# Nanobody mutants against an Asgard group rhodanese-like protein

The target was a rhodanese-like domain-containing protein from the Asgard group.

Target sequence: MSWLIEIISREDLWSKIEKGDKFKLLDVRDTPDYKREHIVGALHVLIAKMDKKNLKKLLSEDDLIITYSKDVDCPASGIAAVKLQNLGYKNVLRYRGGWQEWKNSNLPTE

Starting nanobody (each chain numbered sequentially): EVQLVESGGGLVQPGRSLTLSCAASGFTTSGIAMGWYRQAPGKQRELVAAIILDVTNYADSVKGRFTISRDNAKNSIYLQMNSLRPEDTALYYCAAERPGYPDLDYWGQGTQVTVSS

The predicted pose of the binder on its target:
């Protein structure tokens, strides 16, 4: 049982990417970090700009949505996930390991 | 050593209020997700309320009646439970993300809340 927000592991996130599963991956780090390098396929969303108007351009309410931020101790991916749930997005997972874990595992980036 | 210690449970009449407390030791709680779960006899454990920084979420069954809060100075979270119903009877657990370990959580031993005439 996941606790507040269901967590997806690095392995399961990679499996979804590798298999071509349909989902939306949201990088909620600062713009310079996203532009420098991010997880393959990630969309950039600033927490300060998370509202229904901005998000409906990127997301459908039925999408599987996965949030990630800098690292395991950064709260931003959790804050983003709770904000998404409060806006009516029903299928939200948090990749808590984040950018640092992904990069250290030498998994695909762009 | 990491501990989460719940307190404040008890027997109360329907319509009354209780405040649960969860004191954390052995780690700093700021910036991590924490929350309250409950388990009634014969039922699965369910999320009641959660908090990360100042952002909160609640189970539908408790919205408007329960409030989660955090006091960083006391390294604690609280659950204010108003308008208690017999259906709120359960063992209430505090839980927290484990710093540095994305797949592990800390759990308390629980505090019993019984709502009965």
């Amino acid at each position: 049982m996941s606790w507040l927000i269901e967590i997806i592991s690095r392995e399961d996130l990679w499996s979804k990417i590798e298999k071509g599963d349909k989902f939306k991956l949201l990088d909620v780090r600062d713009t310079p970090d996203y532009k420098r390098e991010h997880i393959v396929g990630a969309l950039h969303v600033l927490i300060a700009k998370m509202d229904k108007k901005n998000l409906k351009k990127l997301l459908s309410e039925d999408d599987l949505i996965i949030t990630y931020s800098k690292d395991v101790d950064c709260p931003a991916s959790g804050i983003a996930a709770v904000k998404l749930q409060n806006l009516g997005y029903k299928n939200v997972l948090r990749y808590r390991g984040g950018w640092q874990e992904w990069k250290n595992s030498n998994l695909p980036t762009e | 050593e990491v501990q989460l210690v719940e307190s404040g449970g008890g027997l109360v009449q329907p319509g009354r209020s209780l405040t649960l407390s969860c004191a954390a030791s052995g780690f700093t709680t700021s910036g991590i997700a924490m929350g309250w779960y409950r388990q009634a006899p014969g039922k699965q454990r369910e999320l009641v309320a959660a908090i990360i920084l100042d952002v909160t979420n609640y189970a539908d069954s408790v919205k408007g009646r329960f409030t989660i809060s955090r006091d960083n100075a006391k390294n604690s979270i609280y659950l204010q439970m108003n308008s208690l119903r017999p259906e709120d009877t359960a063992l209430y657990y505090c839980a927290a993300e484990r710093p540095g370990y994305p797949d592990l959580d800390y759990w308390g031993q629980g505090t019993q809340v019984t709502v009965s005439s």

All structures and binding effects described here were predicted by computation, and none was measured.

(1) The first mutant changed alanine 33 to leucine in CDR1 and leucine 104 to glycine in CDR3. Ala33 had rested against target Trp3, while Leu104 had only grazed target Arg96. The modelled interaction grew stronger, and this mutant became the parent, the best design so far and the base for further swaps. Leu33 lay against target Leu4 and Ile5, whereas Gly104 made no lasting contact. Better coverage of that hydrophobic pair was a plausible cause, though the swaps were not tested separately.

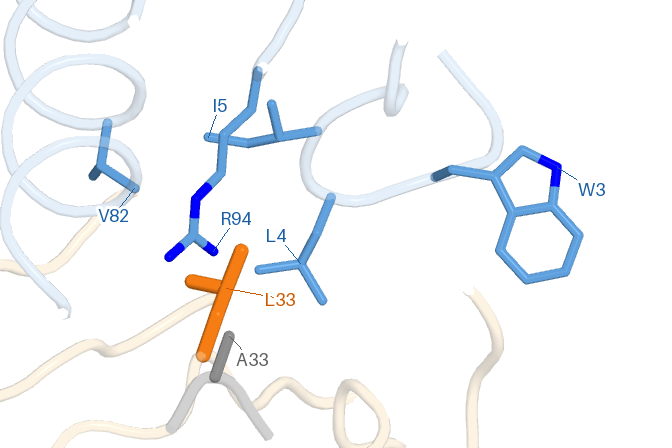
Alanine 33 to leucine near target Trp3, Leu4 and Ile5, with the old side chain gray, the new one orange and target residues blue. Each close-up shows one of several predicted models, with close polar atoms joined by dashes; only those that persist from model to model count as bonds in the text.

(2) Proline 99 to aspartate altered a CDR3 residue that had lightly touched target Arg96. The modelled interaction weakened, and the parent was kept. Asp99 sat near target Asp73, the nanobody shifted, and target Arg96 lost its salt bridge to binder Glu97 and its hydrogen bond to the backbone of binder Tyr101. Repulsion between the two aspartates, perhaps with the loss of proline's rigidity, probably disturbed the loop.

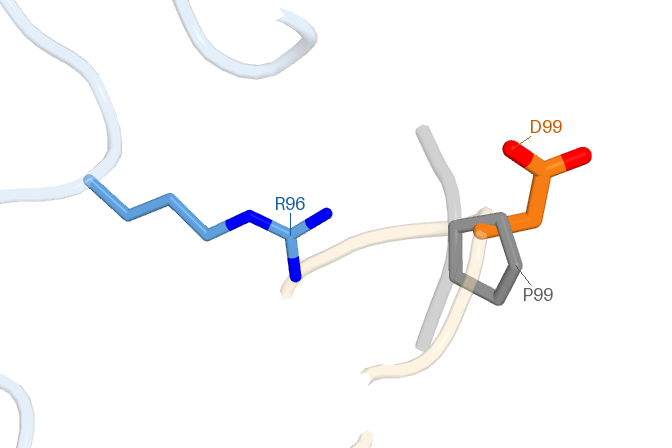
Proline 99 to aspartate beside target Arg96.

(3) Tyrosine 101 to proline replaced a CDR3 residue whose backbone had hydrogen-bonded to target Arg96. The result was a weaker modelled interaction, and the swap was dropped. Pro101 had no stable contact, and the salt bridge from binder Glu97 to target Arg96 also disappeared. Proline restricts backbone geometry and lacks an amide hydrogen, so it may have been incompatible with the loop shape around the arginine.

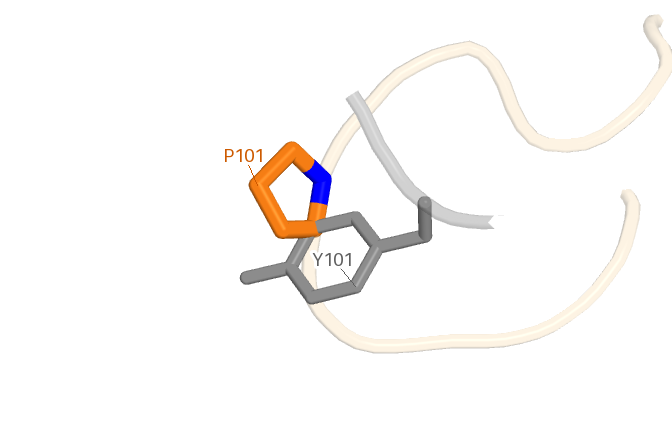
Tyrosine 101 to proline, with the old binder laid onto the new pose and no target residue near enough to draw.

(4) This mutant combined glycine 31 to phenylalanine with isoleucine 32 to aspartate, at CDR1 positions that had brushed target Pro75 and Arg96, respectively. Its modelled interaction was weaker, so the parent stayed. Phe31 packed against target Pro75 and Asp32 formed a salt bridge with target Arg96, while binder Tyr37 stopped packing against target Leu4. The added contacts did not explain the outcome; losing a flexible glycine or a hydrophobic isoleucine may have strained CDR1 itself.

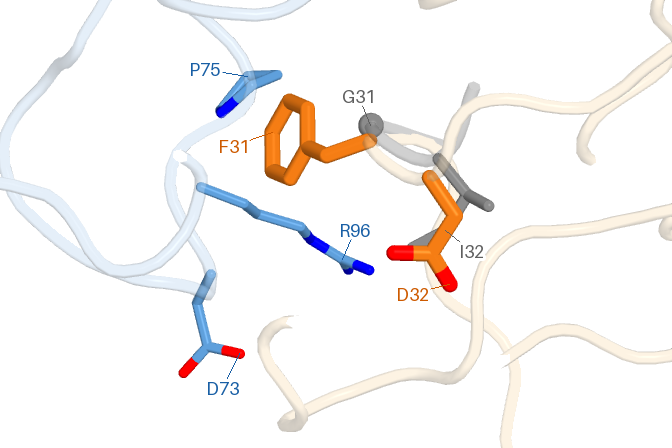
Glycine 31 to phenylalanine and isoleucine 32 to aspartate, with target Asp73, Pro75 and Arg96.

(5) Isoleucine 52 to leucine in CDR2 was paired with proline 102 to histidine in CDR3. Ile52 had covered Pro75, Gly78 and Ile79 on a target helix, and Pro102 had touched target Val72. The pair weakened the modelled interaction and was discarded. Both new residues kept those partners, and His102 added a hydrogen bond to target Glu101, so the contacts offered no clear explanation.

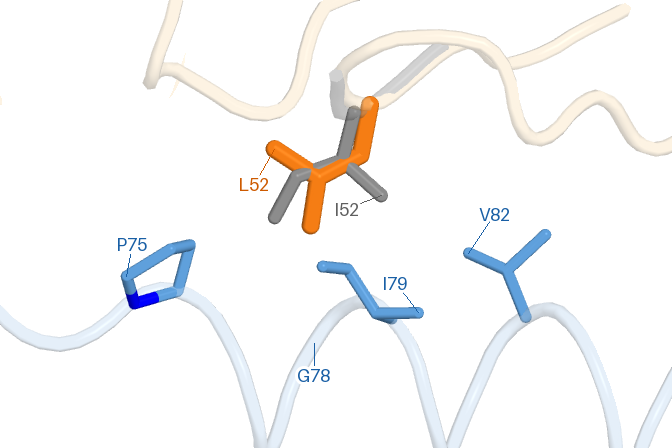
Isoleucine 52 to leucine beside target Pro75, Gly78, Ile79 and Val82.

(6) Two CDR2 swaps were made, isoleucine 52 to phenylalanine and valine 55 to leucine. Ile52 had contacted target Pro75, Gly78 and Ile79, and Val55 had met target Val82 and Lys83. The modelled interaction became much weaker, and neither swap was kept. Phe52 retained the same neighbors, but Leu55 moved to target Ile79, and binder Asn57 came away from target Asn86. The larger side chains may have fitted poorly along the helix.

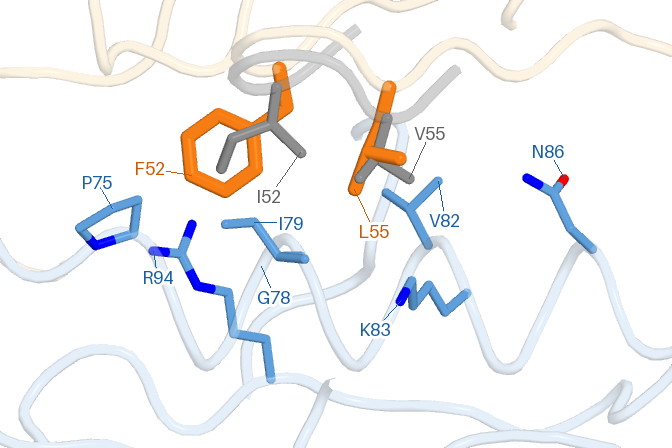
Isoleucine 52 to phenylalanine and valine 55 to leucine, with target residues including Pro75, Ile79, Val82 and Lys83.

(7) Leucine 33 to proline was combined with proline 102 to valine. Leu33 had lain against target Leu4 and Ile5, and Pro102 against target Val72. A weaker modelled interaction left the parent in place. Pro33 touched target Trp3 instead, Val102 made only glancing contacts, and binder Ile52 lost target Pro75. Uncovering the target's Leu4 and Ile5 was a likely cost, although the valine's share was not isolated.

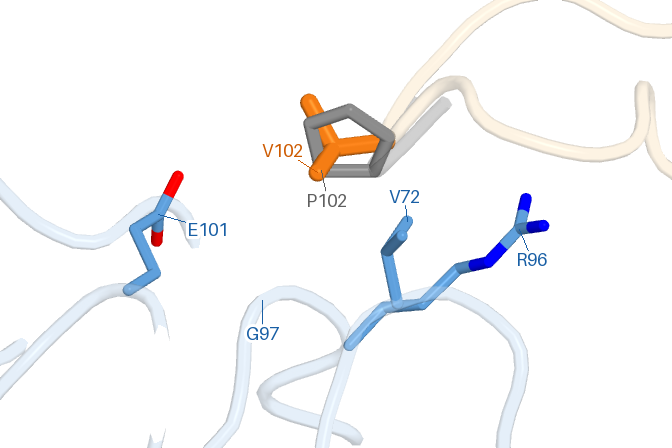
Proline 102 to valine near target Val72, Arg96, Gly97 and Glu101.

(8) Glutamate 97 to phenylalanine changed the CDR3 residue that had formed salt bridges with target Arg94 and Arg96. The modelled interaction weakened sharply, and the swap was rejected. The nanobody could no longer be placed reliably on the target. A bulky, neutral ring cannot balance two positive charges as a carboxylate helps to, which suggested that these salt bridges anchored the complex.

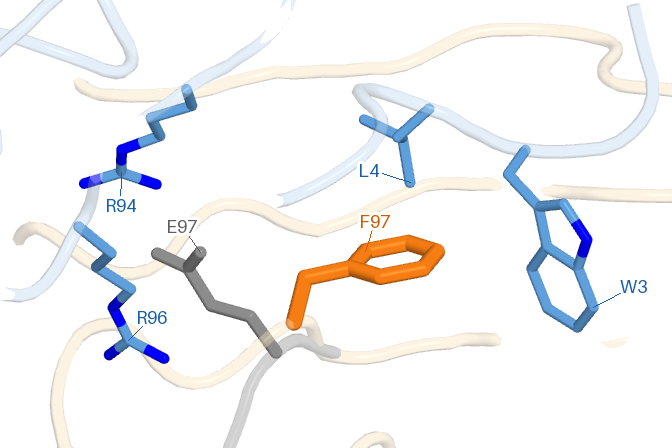
Glutamate 97 to phenylalanine, laid onto the earlier design's pose, with target Trp3, Leu4, Arg94 and Arg96.

(9) Alanine 50 to leucine and threonine 56 to proline were introduced in CDR2. Ala50 had scarcely reached target Leu4, and the Thr56 backbone had hydrogen-bonded to target Asn86. The modelled interaction was essentially unchanged, and the parent was retained. Leu50 packed against target Leu4 while binder Tyr37 ceased to, and Pro56 kept the backbone bond. Binder Asn57 moved its hydrogen bond from target Gln85 to Asn86. Gains and losses may have cancelled.

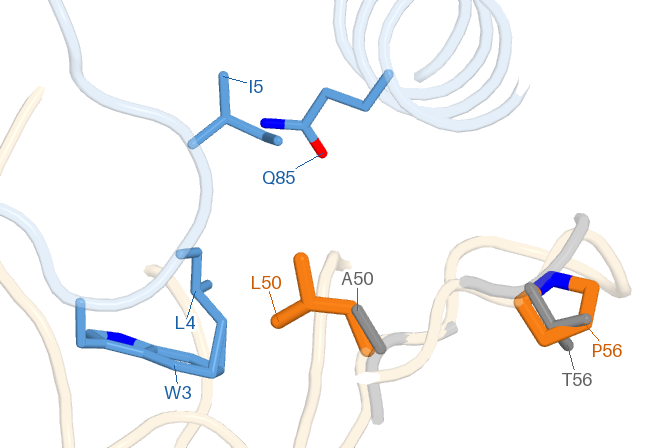
Alanine 50 to leucine and threonine 56 to proline, with target Trp3, Leu4, Ile5 and Gln85.

(10) Aspartate 105 to isoleucine replaced a CDR3 residue in marginal contact with target Trp3. This swap strengthened the modelled interaction and gave the new parent. Ile105 settled against the tryptophan, as did binder Leu33, although binder Tyr37 lost its packing with target Leu4. A nonpolar side chain probably suited the indole ring better than a charged group that prefers water.

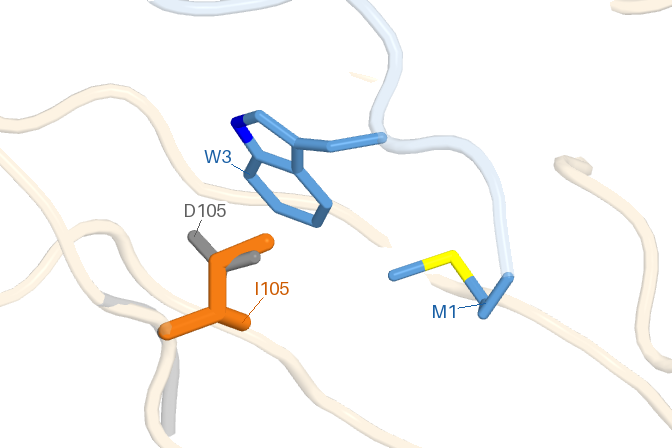
Aspartate 105 to isoleucine beside target Met1 and Trp3.

(11) This mutant carried glycine 35 to tryptophan in CDR1 and tyrosine 101 to phenylalanine. Gly35 had grazed target Trp3, and Tyr101 had made its backbone bond to target Arg96. The modelled interaction was weaker, and the mutant was set aside. Phe101 preserved the bond. Trp35 reached target Leu4, but binder Tyr37 lost its packing against target Trp3 and its hydrogen bond to the Leu4 backbone. The added bulk may have crowded this framework contact.

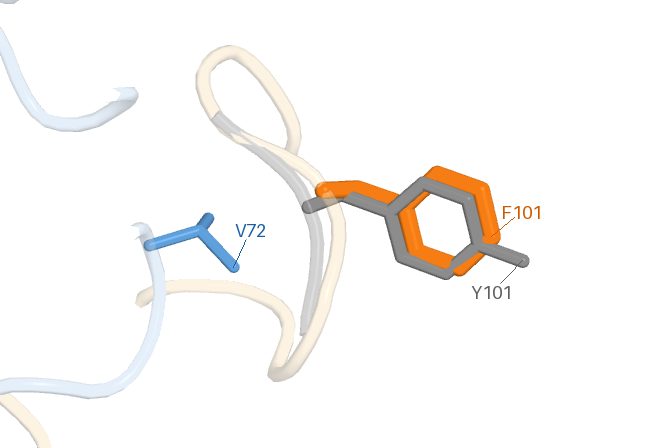
Tyrosine 101 to phenylalanine near target Val72.

(12) Alanine 50 to isoleucine accompanied proline 102 to valine. In this parent, Ala50 had rested on target Leu4, while Pro102 had skimmed several target residues, including Val72 and Arg96. The modelled interaction became stronger, and both swaps were carried forward. Ile50 spanned target Leu4, Ile5 and Val82, and binder Tyr37 and Ile105 gained packing against that same leucine. Val102 remained peripheral. Hydrophobic filling between the target's N-terminal segment and its helix seemed the likelier cause, but no mutant isolated it.

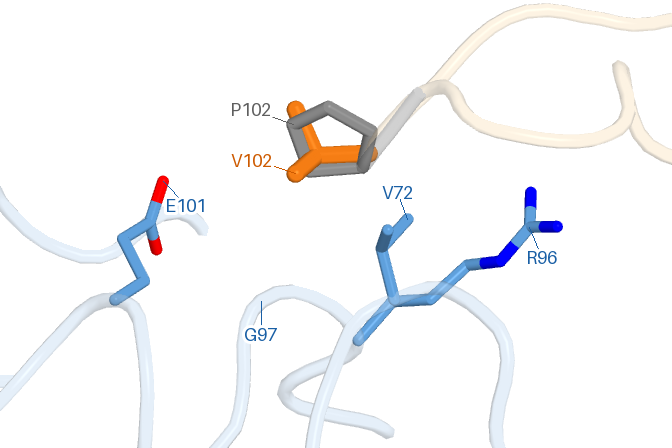
Proline 102 to valine, with target Val72, Arg96, Gly97 and Glu101.

(13) Alanine 96 to asparagine and glutamate 97 to tryptophan altered adjacent CDR3 positions. Ala96 had brushed target Leu4, and Glu97 had paired with target Arg94 and Arg96. A far weaker modelled interaction followed, and the parent stood. No dependable binding arrangement emerged. As in mutant 8, loss of the salt bridges was the probable reason, though the asparagine could have contributed.

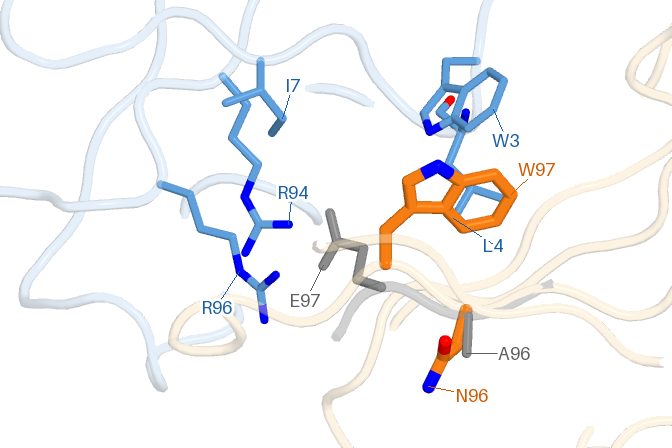
Alanine 96 to asparagine and glutamate 97 to tryptophan, laid onto the earlier design's pose near target Leu4, Arg94 and Arg96.

(14) Leucine 33 to methionine was tested with isoleucine 105 to glutamate. Leu33 had contacted target Leu4 and Ile5, and Ile105 target Trp3 and Leu4. The modelled interaction held about level, and the swaps were not adopted. Met33 touched target Ile5 and Gly78, and Glu105 still lay against target Trp3. Methionine preserved hydrophobic character, and glutamate, one methylene longer than the original aspartate, may have offered the ring some nonpolar surface. One swap could also have offset the other.

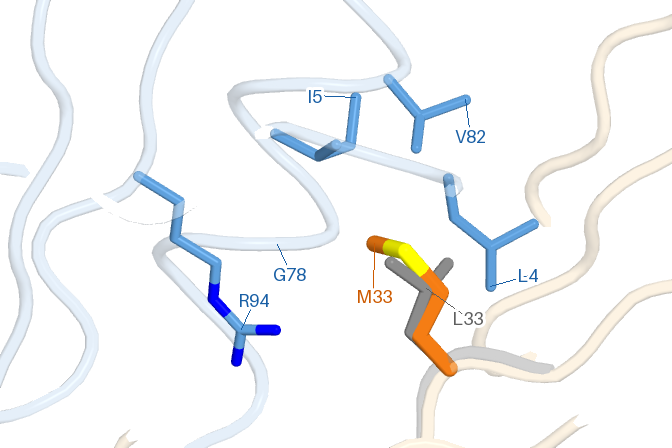
Leucine 33 to methionine among target Leu4, Ile5, Gly78, Val82 and Arg94.

(15) Leucine 33 to proline was joined by valine 102 to proline, which restored the starting residue there. Leu33 had covered target Leu4 and Ile5, whereas Val102 had only skirted the target. The modelled interaction lost strength, so the parent was kept. Pro102 regained target Val72, but Pro33 hardly reached the target, binder Ile50 lost target Val82, and binder Ile105 lost target Leu4. Together with mutant 7, this pointed to proline at position 33 as the likely liability.

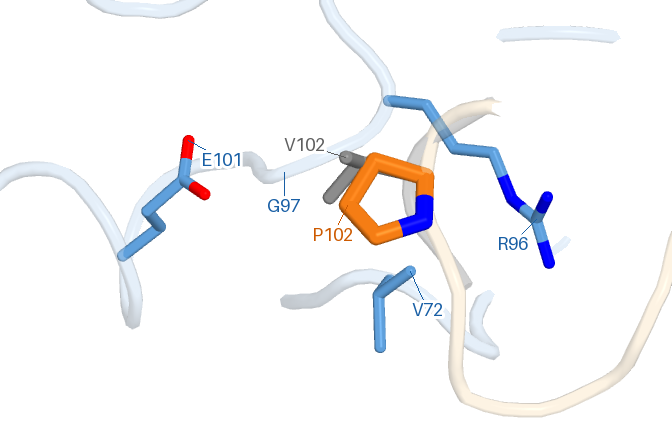
Valine 102 to proline near target Val72, Arg96, Gly97 and Glu101.

(16) Glycine 100 to valine was combined with isoleucine 105 to glutamate. Gly100 had lightly touched target Val72, Asp73 and Arg96, and Ile105 had rested on target Trp3 and Leu4. The modelled interaction weakened greatly, and both swaps were dropped. Val100 grazed only target Arg96, and Glu105 kept only target Leu4. The backbone bond to the arginine passed from binder Tyr101 to Pro99. Because Glu105 had been tolerated in mutant 14, the loop may have needed glycine's backbone freedom.

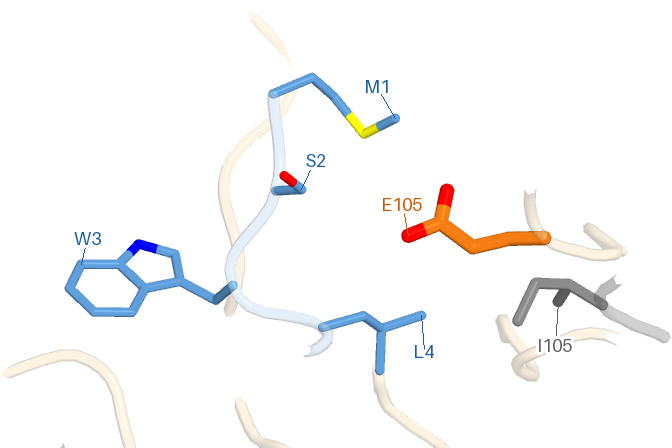
Isoleucine 105 to glutamate beside target Met1, Ser2, Trp3 and Leu4.

(17) Glycine 35 to glutamate was paired with isoleucine 52 to leucine. Gly35 had just reached target Leu4, and Ile52 had covered target Pro75, Gly78 and Ile79. This mutant's modelled interaction was much weaker, and it was rejected. Its position on the target was too uncertain to assign contacts. Since Leu52 had kept its contacts in mutant 5, a charge forced into tight, hydrophobic surroundings at position 35 was the likelier problem.

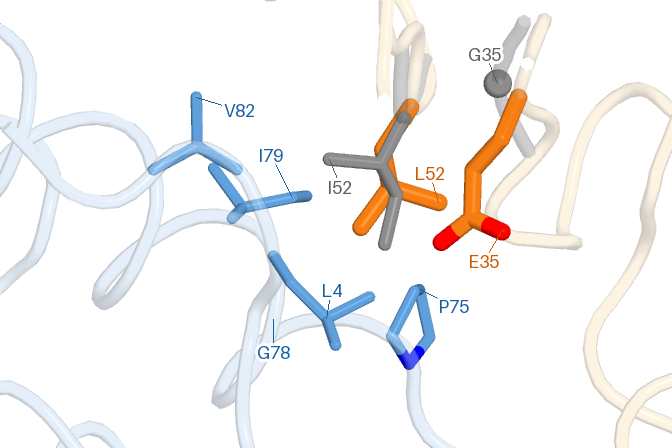
Glycine 35 to glutamate and isoleucine 52 to leucine, with target Leu4, Pro75, Gly78, Ile79 and Val82.

(18) Isoleucine 50 to asparagine was made alongside glycine 100 to glutamine. Ile50 had bridged target Leu4, Ile5 and Val82, while Gly100 had skimmed target Val72, Asp73 and Arg96. The pair left the modelled interaction far weaker and was not kept. Asn50 held only target Leu4, binder Ile105 lost that residue, and Gln100 gained nothing. A polar amide in a hydrophobic site, a less flexible CDR3, or both could have been responsible.

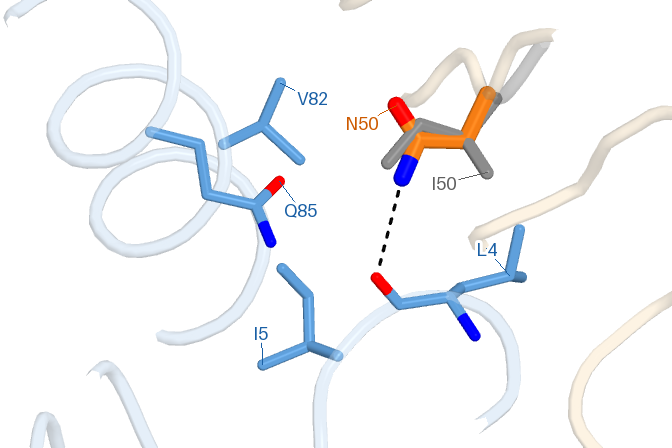
Isoleucine 50 to asparagine near target Leu4, Ile5, Val82 and Gln85.

The best design was mutant 12, which had a confidently predicted interface and a much stronger modelled interaction than the starting nanobody. It carried alanine 33 to leucine, alanine 50 to isoleucine, proline 102 to valine, leucine 104 to glycine and aspartate 105 to isoleucine.

Final sequence: EVQLVESGGGLVQPGRSLTLSCAASGFTTSGILMGWYRQAPGKQRELVAIIILDVTNYADSVKGRFTISRDNAKNSIYLQMNSLRPEDTALYYCAAERPGYVDGIYWGQGTQVTVSS

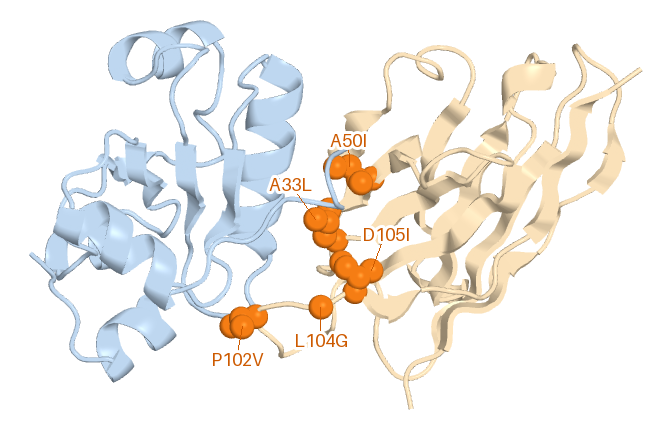
The whole final complex, with the target pale blue, the binder pale orange and side chains that differ from the start as orange spheres.

Overall, the predictions favored a charged anchor beside well-fitted hydrophobic packing. The anchor was binder Glu97, paired with target Arg94 and Arg96 and supported by backbone hydrogen bonds from binder Arg98 and Tyr101 to the latter. The target's Trp3, Leu4 and Ile5 were best served by aliphatic side chains at binder positions 33, 50 and 105, although Met33 with Glu105 did about as well. Framework Tyr37 hydrogen-bonded to the backbone of the same segment. Along the target helix, the favored binder kept medium-sized nonpolar residues (Ile52, Leu53 and Val55), with its Thr56 backbone and Asn57 bonding to target Asn86 and Gln85, respectively.

The predictions disfavored aromatic replacements for binder Glu97, aspartate at position 99 near target Asp73, and proline at 101. On the less direct evidence of paired swaps, they also disfavored proline at binder position 33, replacement of Gly35 or Gly100, a polar residue at 50, and extra bulk at 52 and 55. New contacts alone did not ensure a stronger modelled interaction, particularly when they displaced existing ones.